The target is an archaeal ArsR family transcriptional regulator.

Target sequence: MTRVKVITDIGELVSVFRSLDTELKAQVFRELVDNWRTEREIQEKYGKEGVRVLKFFEKLKLVETRWQTSKDGKTEKGYHSYYSAYNINCGAPMNEIIDVIYVAGMSDSEFKKWEDKIIDLVGTSGMFAGDVAEKLNVSSTFLKSIVRRSLKLDYKGHRIEVISV

Starting binder: SEFEEVKKALDDISKELSKATDKNAEEKADKILDKIEKIAKKFKFTSSQFTQLLFILFFLYKLIRKNKKLAKRLKKVMKEVFQ

This is the structural model for those sequences.
């Protein structure tokens, strides 16, 4: 089945880049493009880290699952890529695409510096995204890209908040 | 055809990028940027070719992000491509 993911929100592109940004992620995803694979098969080939990637893809809805019967007669979950292609139709100004590439591709240490600045700024009560962008003197797209890359920050409406544990 | 020429150029660029290491990153990046500029001036990209190009630009940035000169050049090339 051919499914195309249409990317209309520029922030989604950050997640797309980050989903394939390591050799391991690319290798695991390639296993799933043409074939159904089980968690066991991924673990045998790529270890625990490969299984973490598989679960990451499931969380991002980049894979579909089905229940299937193993040769032992036991029920196990199979994984396959959900989309075969991406169509990038953001209608975005050129500088927004450049910001996305920079944020998605910046080093983990540089990213952490920005993430920590935002966490410190929004505190426990959160802050309107416009105010955060103004205080940090960054574009709204740069800020959105940081939040989209972060596992600690999220949007709640127009506010940026630290995700509750 | 134009489609096939662009497809081959992007595939060749992707292959060159996959061979890049820390030792040859700057040389590979310069050559890749030259090729991207050339095809972007001459051709328009299909949606799938544009998507491939975006990934090439992303991985290229990751390769050279510590080199300010090359990062500036990459920014210039992206501005040309996205016009």
């Amino acid at each position: 089945m051919t499914r195309v993911k249409v990317i209309t929100d520029i922030g989604e592109l950050v997640s797309v880049f980050r989903s394939l940004d390591t050799e391991l992620k690319a290798q695991v995803f390639r296993e799933l493009v043409d074939n159904w694979r089980t968690e066991r098969e991924i673990q045998e080939k790529y270890g625990k880290e490969g299984v973490r990637v598989l679960k990451f893809f499931e969380k991002l809805k980049l894979v579909e699952t089905r229940w299937q019967t193993s040769k032992d007669g036991k029920t196990e979950k199979g994984y396959h890529s959900y989309y075969s292609a991406y169509n990038i139709n953001c209608g975005a100004p050129m500088n927004e695409i450049i910001d996305v590439i920079y944020v998605a591709g910046m080093s983990d240490s540089e990213f952490k510096k920005w993430e920590d600045k935002i966490i410190d700024l929004v505190g426990t009560s959160g802050m309107f995204a416009g105010d955060v962008a103004e205080k940090l003197n960054v574009s709204s797209t740069f800020l959105k890209s940081i939040v989209r890359r972060s596992l600690k920050l999220d949007y709640k409406g127009h506010r940026i908040e630290v995700i509750s544990v | 055809s134009e489609f096939e020429e662009v497809k081959k150029a992007l595939d060749d660029i992707s292959k060159e990028l996959s061979k890049a290491t820390d030792k040859n990153a700057e040389e590979k990046a310069d050559k890749i940027l030259d090729k991207i500029e050339k095809i972007a001036k001459k051709f328009k990209f299909t949606s799938s070719q544009f998507t491939q190009l975006l990934f090439i630009l992303f991985f290229l940035y990751k390769l050279i992000r510590k080199n300010k000169k090359l990062a500036k050049r990459l920014k210039k090339v992206m501005k040309e491509v996205f016009q």

All structures and binding effects described here are predicted by computation, not measured.

## Round 1

The binder replacements F55D/Y61R/F82G have a large negative predicted effect. In the parent (the best design so far), helix 3 residues F55 and Y61 rest against target V16/F17/L20 and I101/Y102/G105, respectively, while F82 in helix 4 covers target M94, I97 and I98. The variant has no reliable binding pose. Trading these rings for charged groups and a glycine probably removes too much hydrophobic packing.

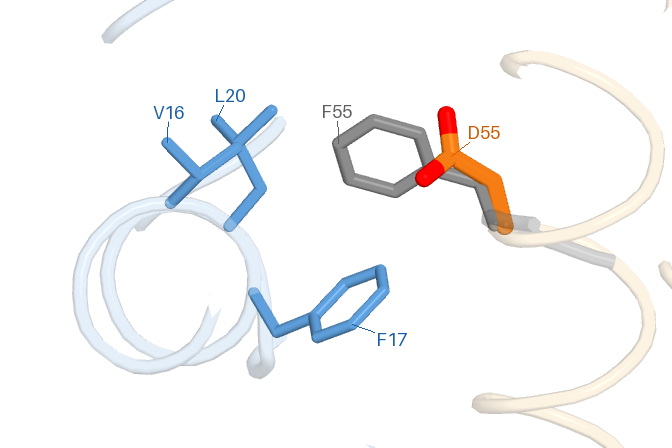
F55D, laid onto the parent's pose, beside target V16, F17 and L20, with the old side chain gray, the new one orange and target residues blue. These views use one predicted model apiece and draw its polar contacts as dashes; the text follows the consensus of the predictions, so the two can differ.

## Round 2

For L54F/A71I/F82Y, the predicted effect is strongly negative. The parent's L54, in helix 3, sits against target F17 and I88, and A71, in helix 4, only grazes target Y102. All three side chains grow, so crowding is plausible, but the variant cannot be placed with confidence and no single cause stands out.

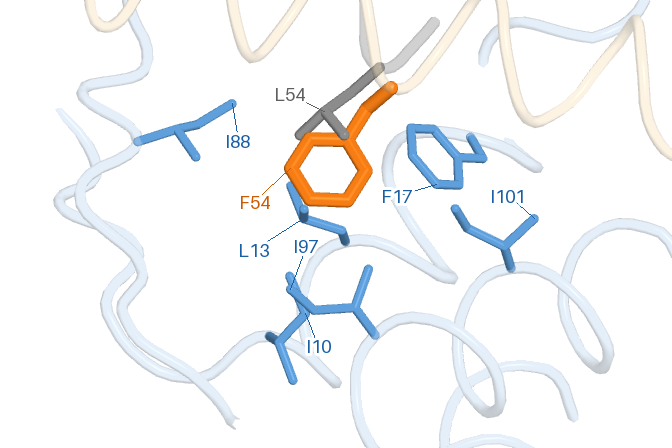
L54F with target I10, L13, F17, I88, I97 and I101.

## Round 3

S47L/F58L/K62L also has a strongly negative predicted effect, leaving no dependable pose. Binder S47 hardly reaches target N87, but F58 spans target F17, D21, A104 and G105, and K62 hydrogen-bonds to the backbone of target D21. Leucine offers neither the ring's breadth nor the lysine's hydrogen bond donor, and either loss could matter.

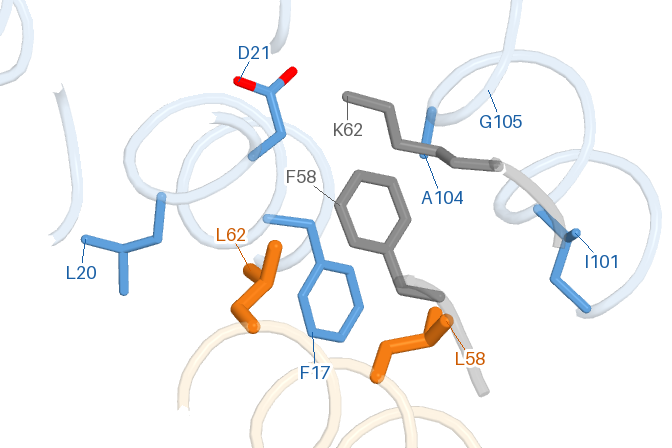
F58L and K62L with target F17, L20, D21, I101, A104 and G105.

## Round 4

With F58W/A71D/M78Y, the predicted effect is negative by a wide margin. The parent's M78, in helix 4, lies against target I98, I101 and Y102. The variant puts bulkier, rigid rings at 58 and 78 and a charge near target Y102. These may fit the largely nonpolar surface poorly, though no trustworthy pose emerges to show it.

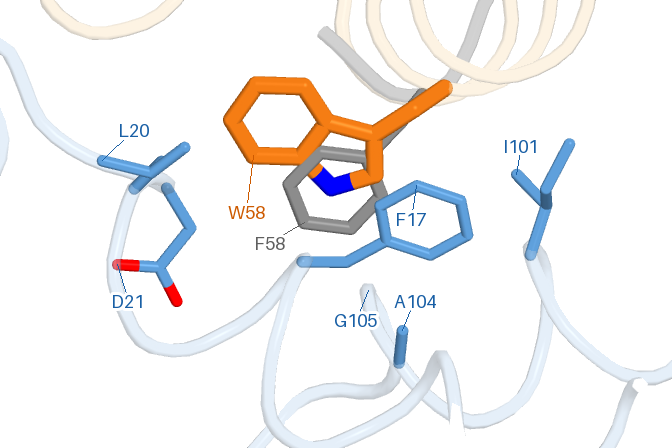
F58W with target F17, L20, D21, I101, A104 and G105.

## Round 5

L54P/F55N/F58W gives a large negative predicted effect, and its placement on the target is uncertain. All three parent residues contact target F17 from helix 3. Proline can disrupt that helix, asparagine puts a polar group on a hydrophobic patch, and tryptophan needs more room than phenylalanine.

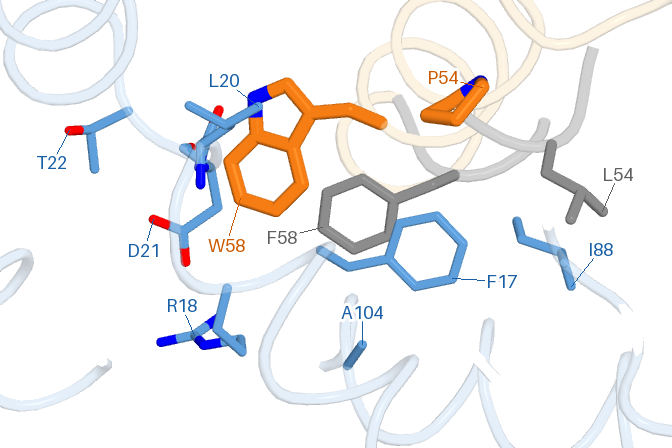
F58W and L54P, laid onto the parent's pose, with target F17, R18, L20, D21, T22, I88 and A104.

## Round 6

The predicted effect of T51V/L57F/K79W is positive, and this variant becomes the parent. In helix 3, V51 keeps threonine's contact with target I88 while swapping a hydroxyl for a methyl, and F57, like the leucine before it, only brushes target I101. In helix 4, K79 lay against target I98, whereas W79 reaches both I98 and M94.

Elsewhere, binder K62 now packs against target D21 and the A71 backbone hydrogen-bonds to target Y102, while L54 loses target I88. Better hydrophobic coverage is a reasonable explanation, but the replacements share the credit.

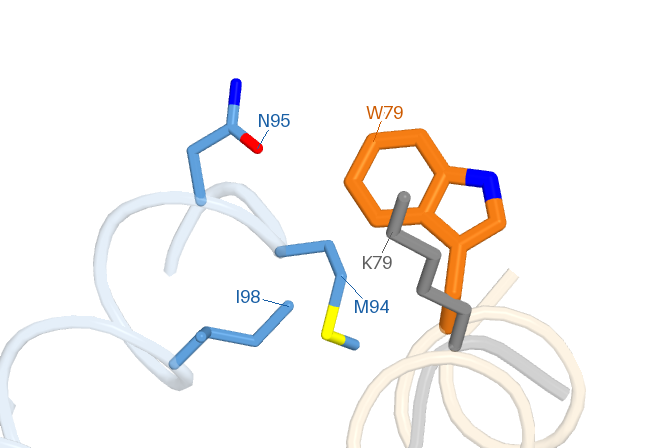
K79W with target M94, N95 and I98.

## Round 7

F55Y/F59L/M78Y has a negative predicted effect. Binder Y55 keeps target F17 and hydrogen-bonds to the L20 backbone, but gives up V16. L59 touches target D21, as F59 did. Y78 trades target Y102 for M94 and I101 and bonds to the M94 backbone.

Those new bonds come alongside the loss of existing ones, from binder K62 to target D21 and from A71 to target Y102. The tyrosines may be shifting the binder enough to offset their own gains.

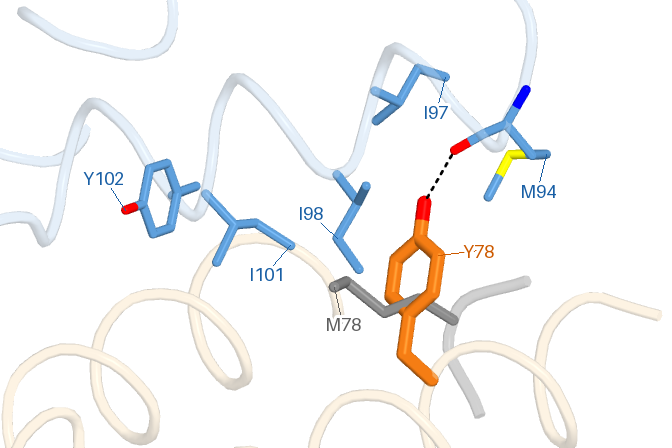
M78Y with target M94, I97, I98, I101 and Y102.

## Round 8

For F58L/W79R/F82Y, the predicted effect is negative. Binder L58 still meets target F17 and A104 but no longer reaches D21 or G105. R79 keeps target I98 and hydrogen-bonds to N95, yet lacks tryptophan's contact with M94. Y82 holds target M94 and loses I97. The added polar bond apparently does not make up for thinner packing.

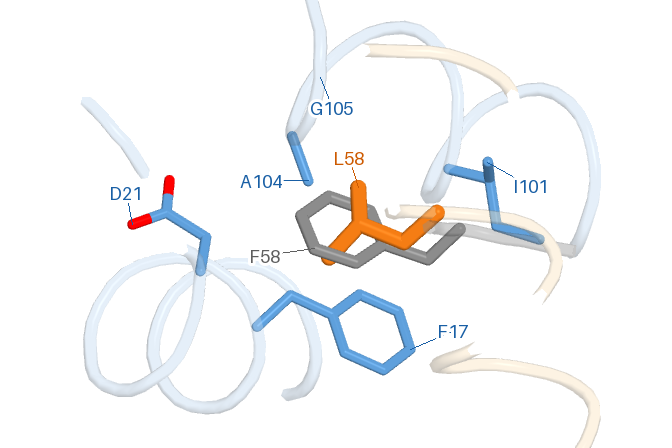
F58L with target F17, D21, I101, A104 and G105.

## Round 9

F50K/A71V/K75E has a positive predicted effect and is carried forward as the new parent. Binder F50 made only glancing contact with target C90 and I97, and K50 has no persistent partner. V71 packs against target Y102, replacing alanine's backbone hydrogen bond. Further along helix 4, K75 lay against target I98, while E75 both packs against Y102 and hydrogen-bonds to it.

A tyrosine offers a nonpolar ring and a hydroxyl, so valine and glutamate seem well matched to it, although neither is tested alone. Binder Y61 also picks up target I101, and M78 picks up target M94.

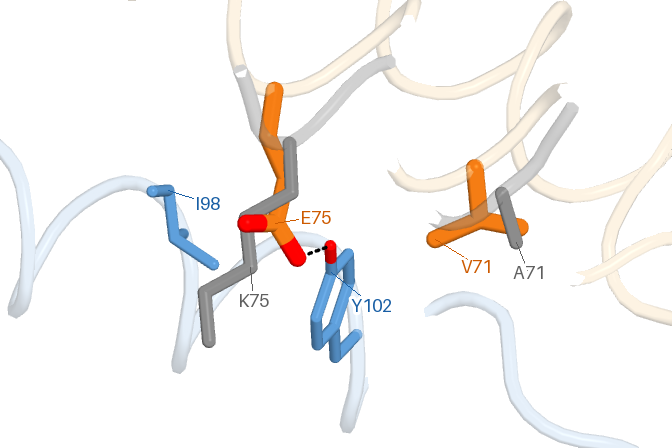
K75E and A71V with target I98 and Y102.

## Round 10

V51L/L54D/F55L produces a strongly negative predicted effect, with no credible pose. In the parent, V51 touches target I88 and F55 covers target V16, F17 and I88. Binder L54 only skims target L13, F17, I97 and I101, but an aspartate among such nonpolar neighbours would probably be costly. Losing the ring at 55 may add to that.

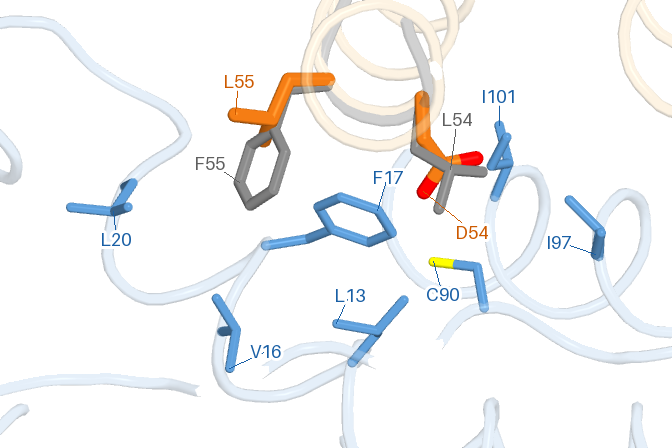
L54D and F55L, laid onto the parent's pose, with target L13, V16, F17, L20, C90, I97 and I101.

## Round 11

The predicted effect of F58V/F59A/F82Y is large and negative. Binder V58 retains target F17 and A104 and adds I101, but loses D21 and G105. A59 falls short of target D21, and K62 loses its bond to that residue's backbone. Although Y82 adds target I97 to its M94 contact, the weakened grip around D21 probably outweighs this.

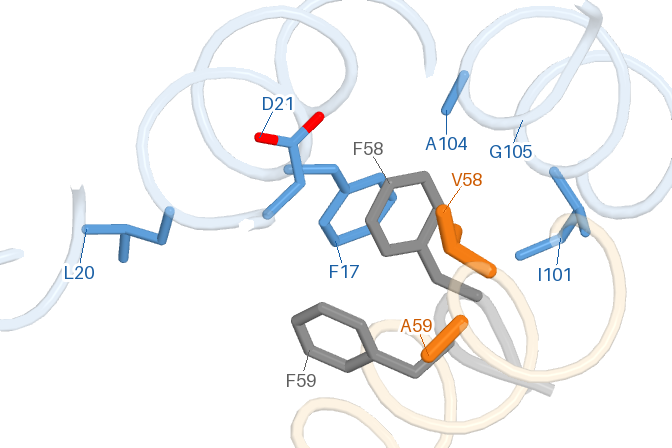
F58V and F59A with target F17, L20, D21, I101, A104 and G105.

## Round 12

With F55G/V71E/E75I, the predicted effect is again strongly negative. Binder G55 barely reaches target F17, where phenylalanine covered V16, F17 and I88. E71 has no steady partner, and I75 only grazes target I98, so both positions let go of target Y102. Losing contact at two separate patches likely explains the size of the drop.

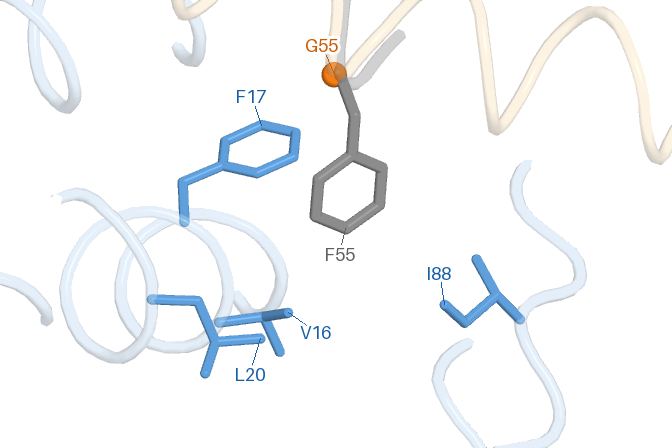
F55G with target V16, F17, L20 and I88.

## Round 13

K62L/R65L/F82W has a large negative predicted effect. Binder L62 keeps target G105 and removes a positive charge near target R18, but sacrifices the salt bridge and backbone hydrogen bond to D21. In the binder's loop, R65 bonded to the target G105 backbone and lay along M106 and S107, whereas L65 merely brushes G105.

W82 extends beyond target M94 to C90 and I97, yet that extra coverage seems unable to compensate for the lost polar contacts.

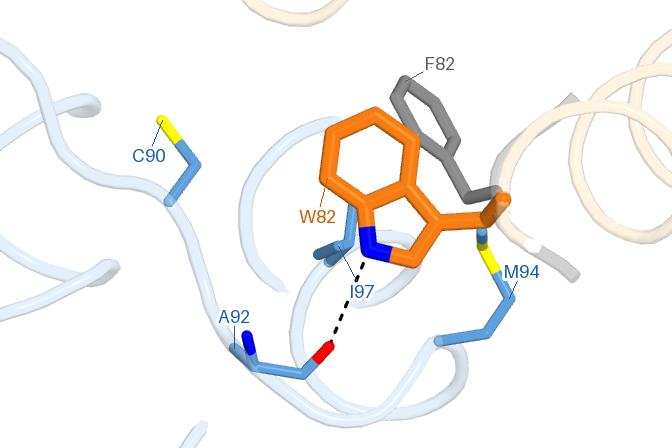
F82W with target C90, A92, M94 and I97.

## Round 14

For F55I/F58L/R65Y, the predicted effect is sharply negative, and no convincing pose remains. The parent's F55 and F58 both contact target F17, while R65 holds the target G105 backbone. Isoleucine and leucine are still hydrophobic, which hints that ring shape matters, but the simultaneous loss of arginine prevents a firm conclusion.

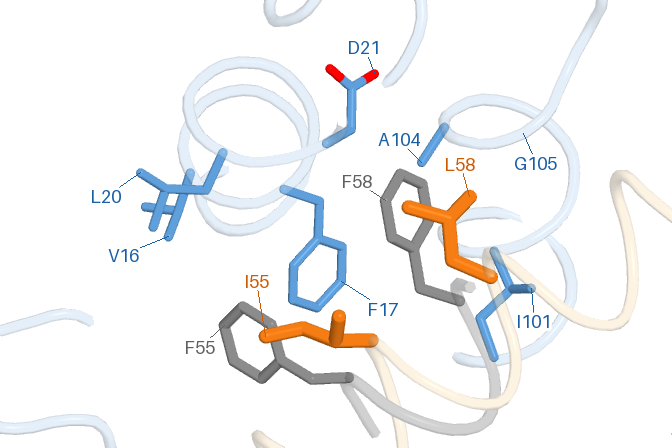
F58L and F55I with target V16, F17, L20, D21, I101, A104 and G105.

## Round 15

F57I/F59M/Y61F has an essentially neutral predicted effect, so the parent stays. Binder I57 packs against target I101 more fully than F57 did, M59 keeps target D21, and F61 preserves the contacts with target I101, Y102 and G105, suggesting the hydroxyl is dispensable. Elsewhere, binder F55 trades target V16 and I88 for L20, L54 and F58 gain packing, and K62 loses its backbone bond to target D21. Gains and losses appear to cancel.

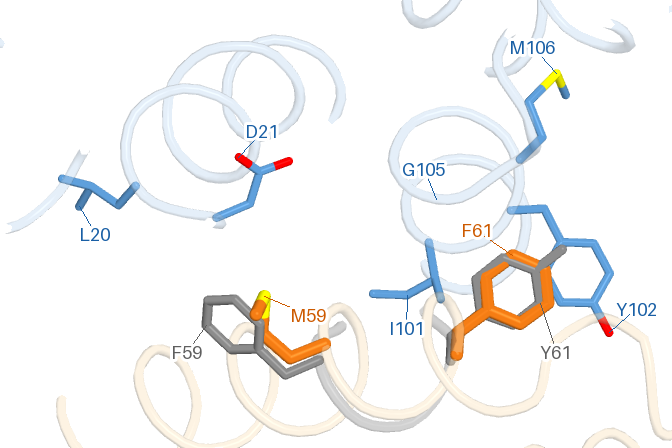
Y61F and F59M with target L20, D21, I101, Y102, G105 and M106.

## Round 16

F59P/R65E/E75Q has a strongly negative predicted effect and yields no reliable pose. Proline may distort helix 3 where F59 meets target D21, and glutamate cannot donate R65's hydrogen bond to the target G105 backbone. Glutamine is a milder change at E75, which contacts target Y102, but its share cannot be separated out.

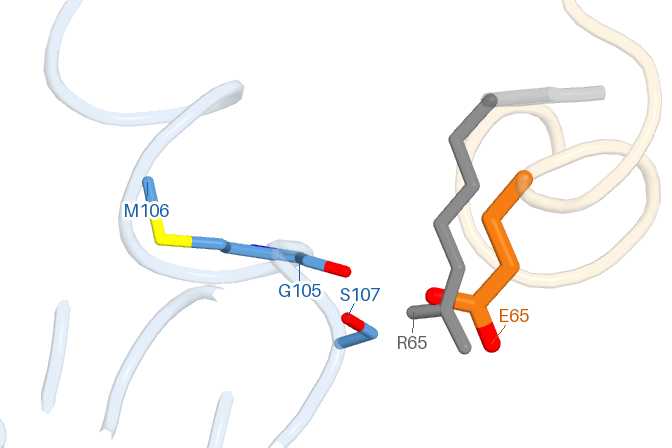
R65E with target G105, M106 and S107.

## What the predictions favor

The best design is the round 9 variant, carrying F50K/T51V/L57F/A71V/K75E/K79W. Its modelled interface is confident, and its predicted binding is far better than that of the starting binder.

Final binder: SEFEEVKKALDDISKELSKATDKNAEEKADKILDKIEKIAKKFKFTSSQKVQLLFIFFFLYKLIRKNKKLVKRLEKVMWEVFQ

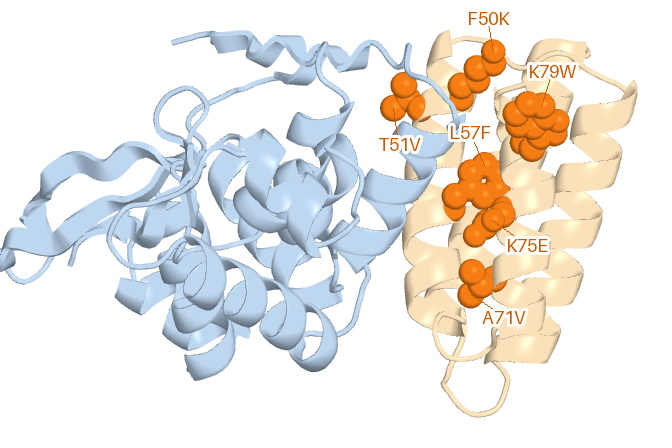
The whole final complex, with the target pale blue, the binder pale orange and side chains that differ from the start as orange spheres.

Every round changes several residues, so preferences at single positions are inferences. In helix 3, the predictions favor phenylalanines at 55 and 58, covering target V16, F17, I88, A104 and G105, with valine at 51 against I88 and leucine kept at 54. An aromatic ring at 61 suits target I101 and Y102, and 59 appears to accept phenylalanine or methionine beside target D21. Binder K62 and R65 supply the polar contacts to target D21 and the G105 backbone.

In helix 4, the favored arrangement is V71 and E75 against target Y102, with M78, W79 and F82 around target M94. The changes to avoid are those that recur in designs with weaker predicted binding: shrinking or enlarging the rings at 55 and 58, putting charge on the hydrophobic patches, introducing proline into helix 3, and giving up K62 or R65.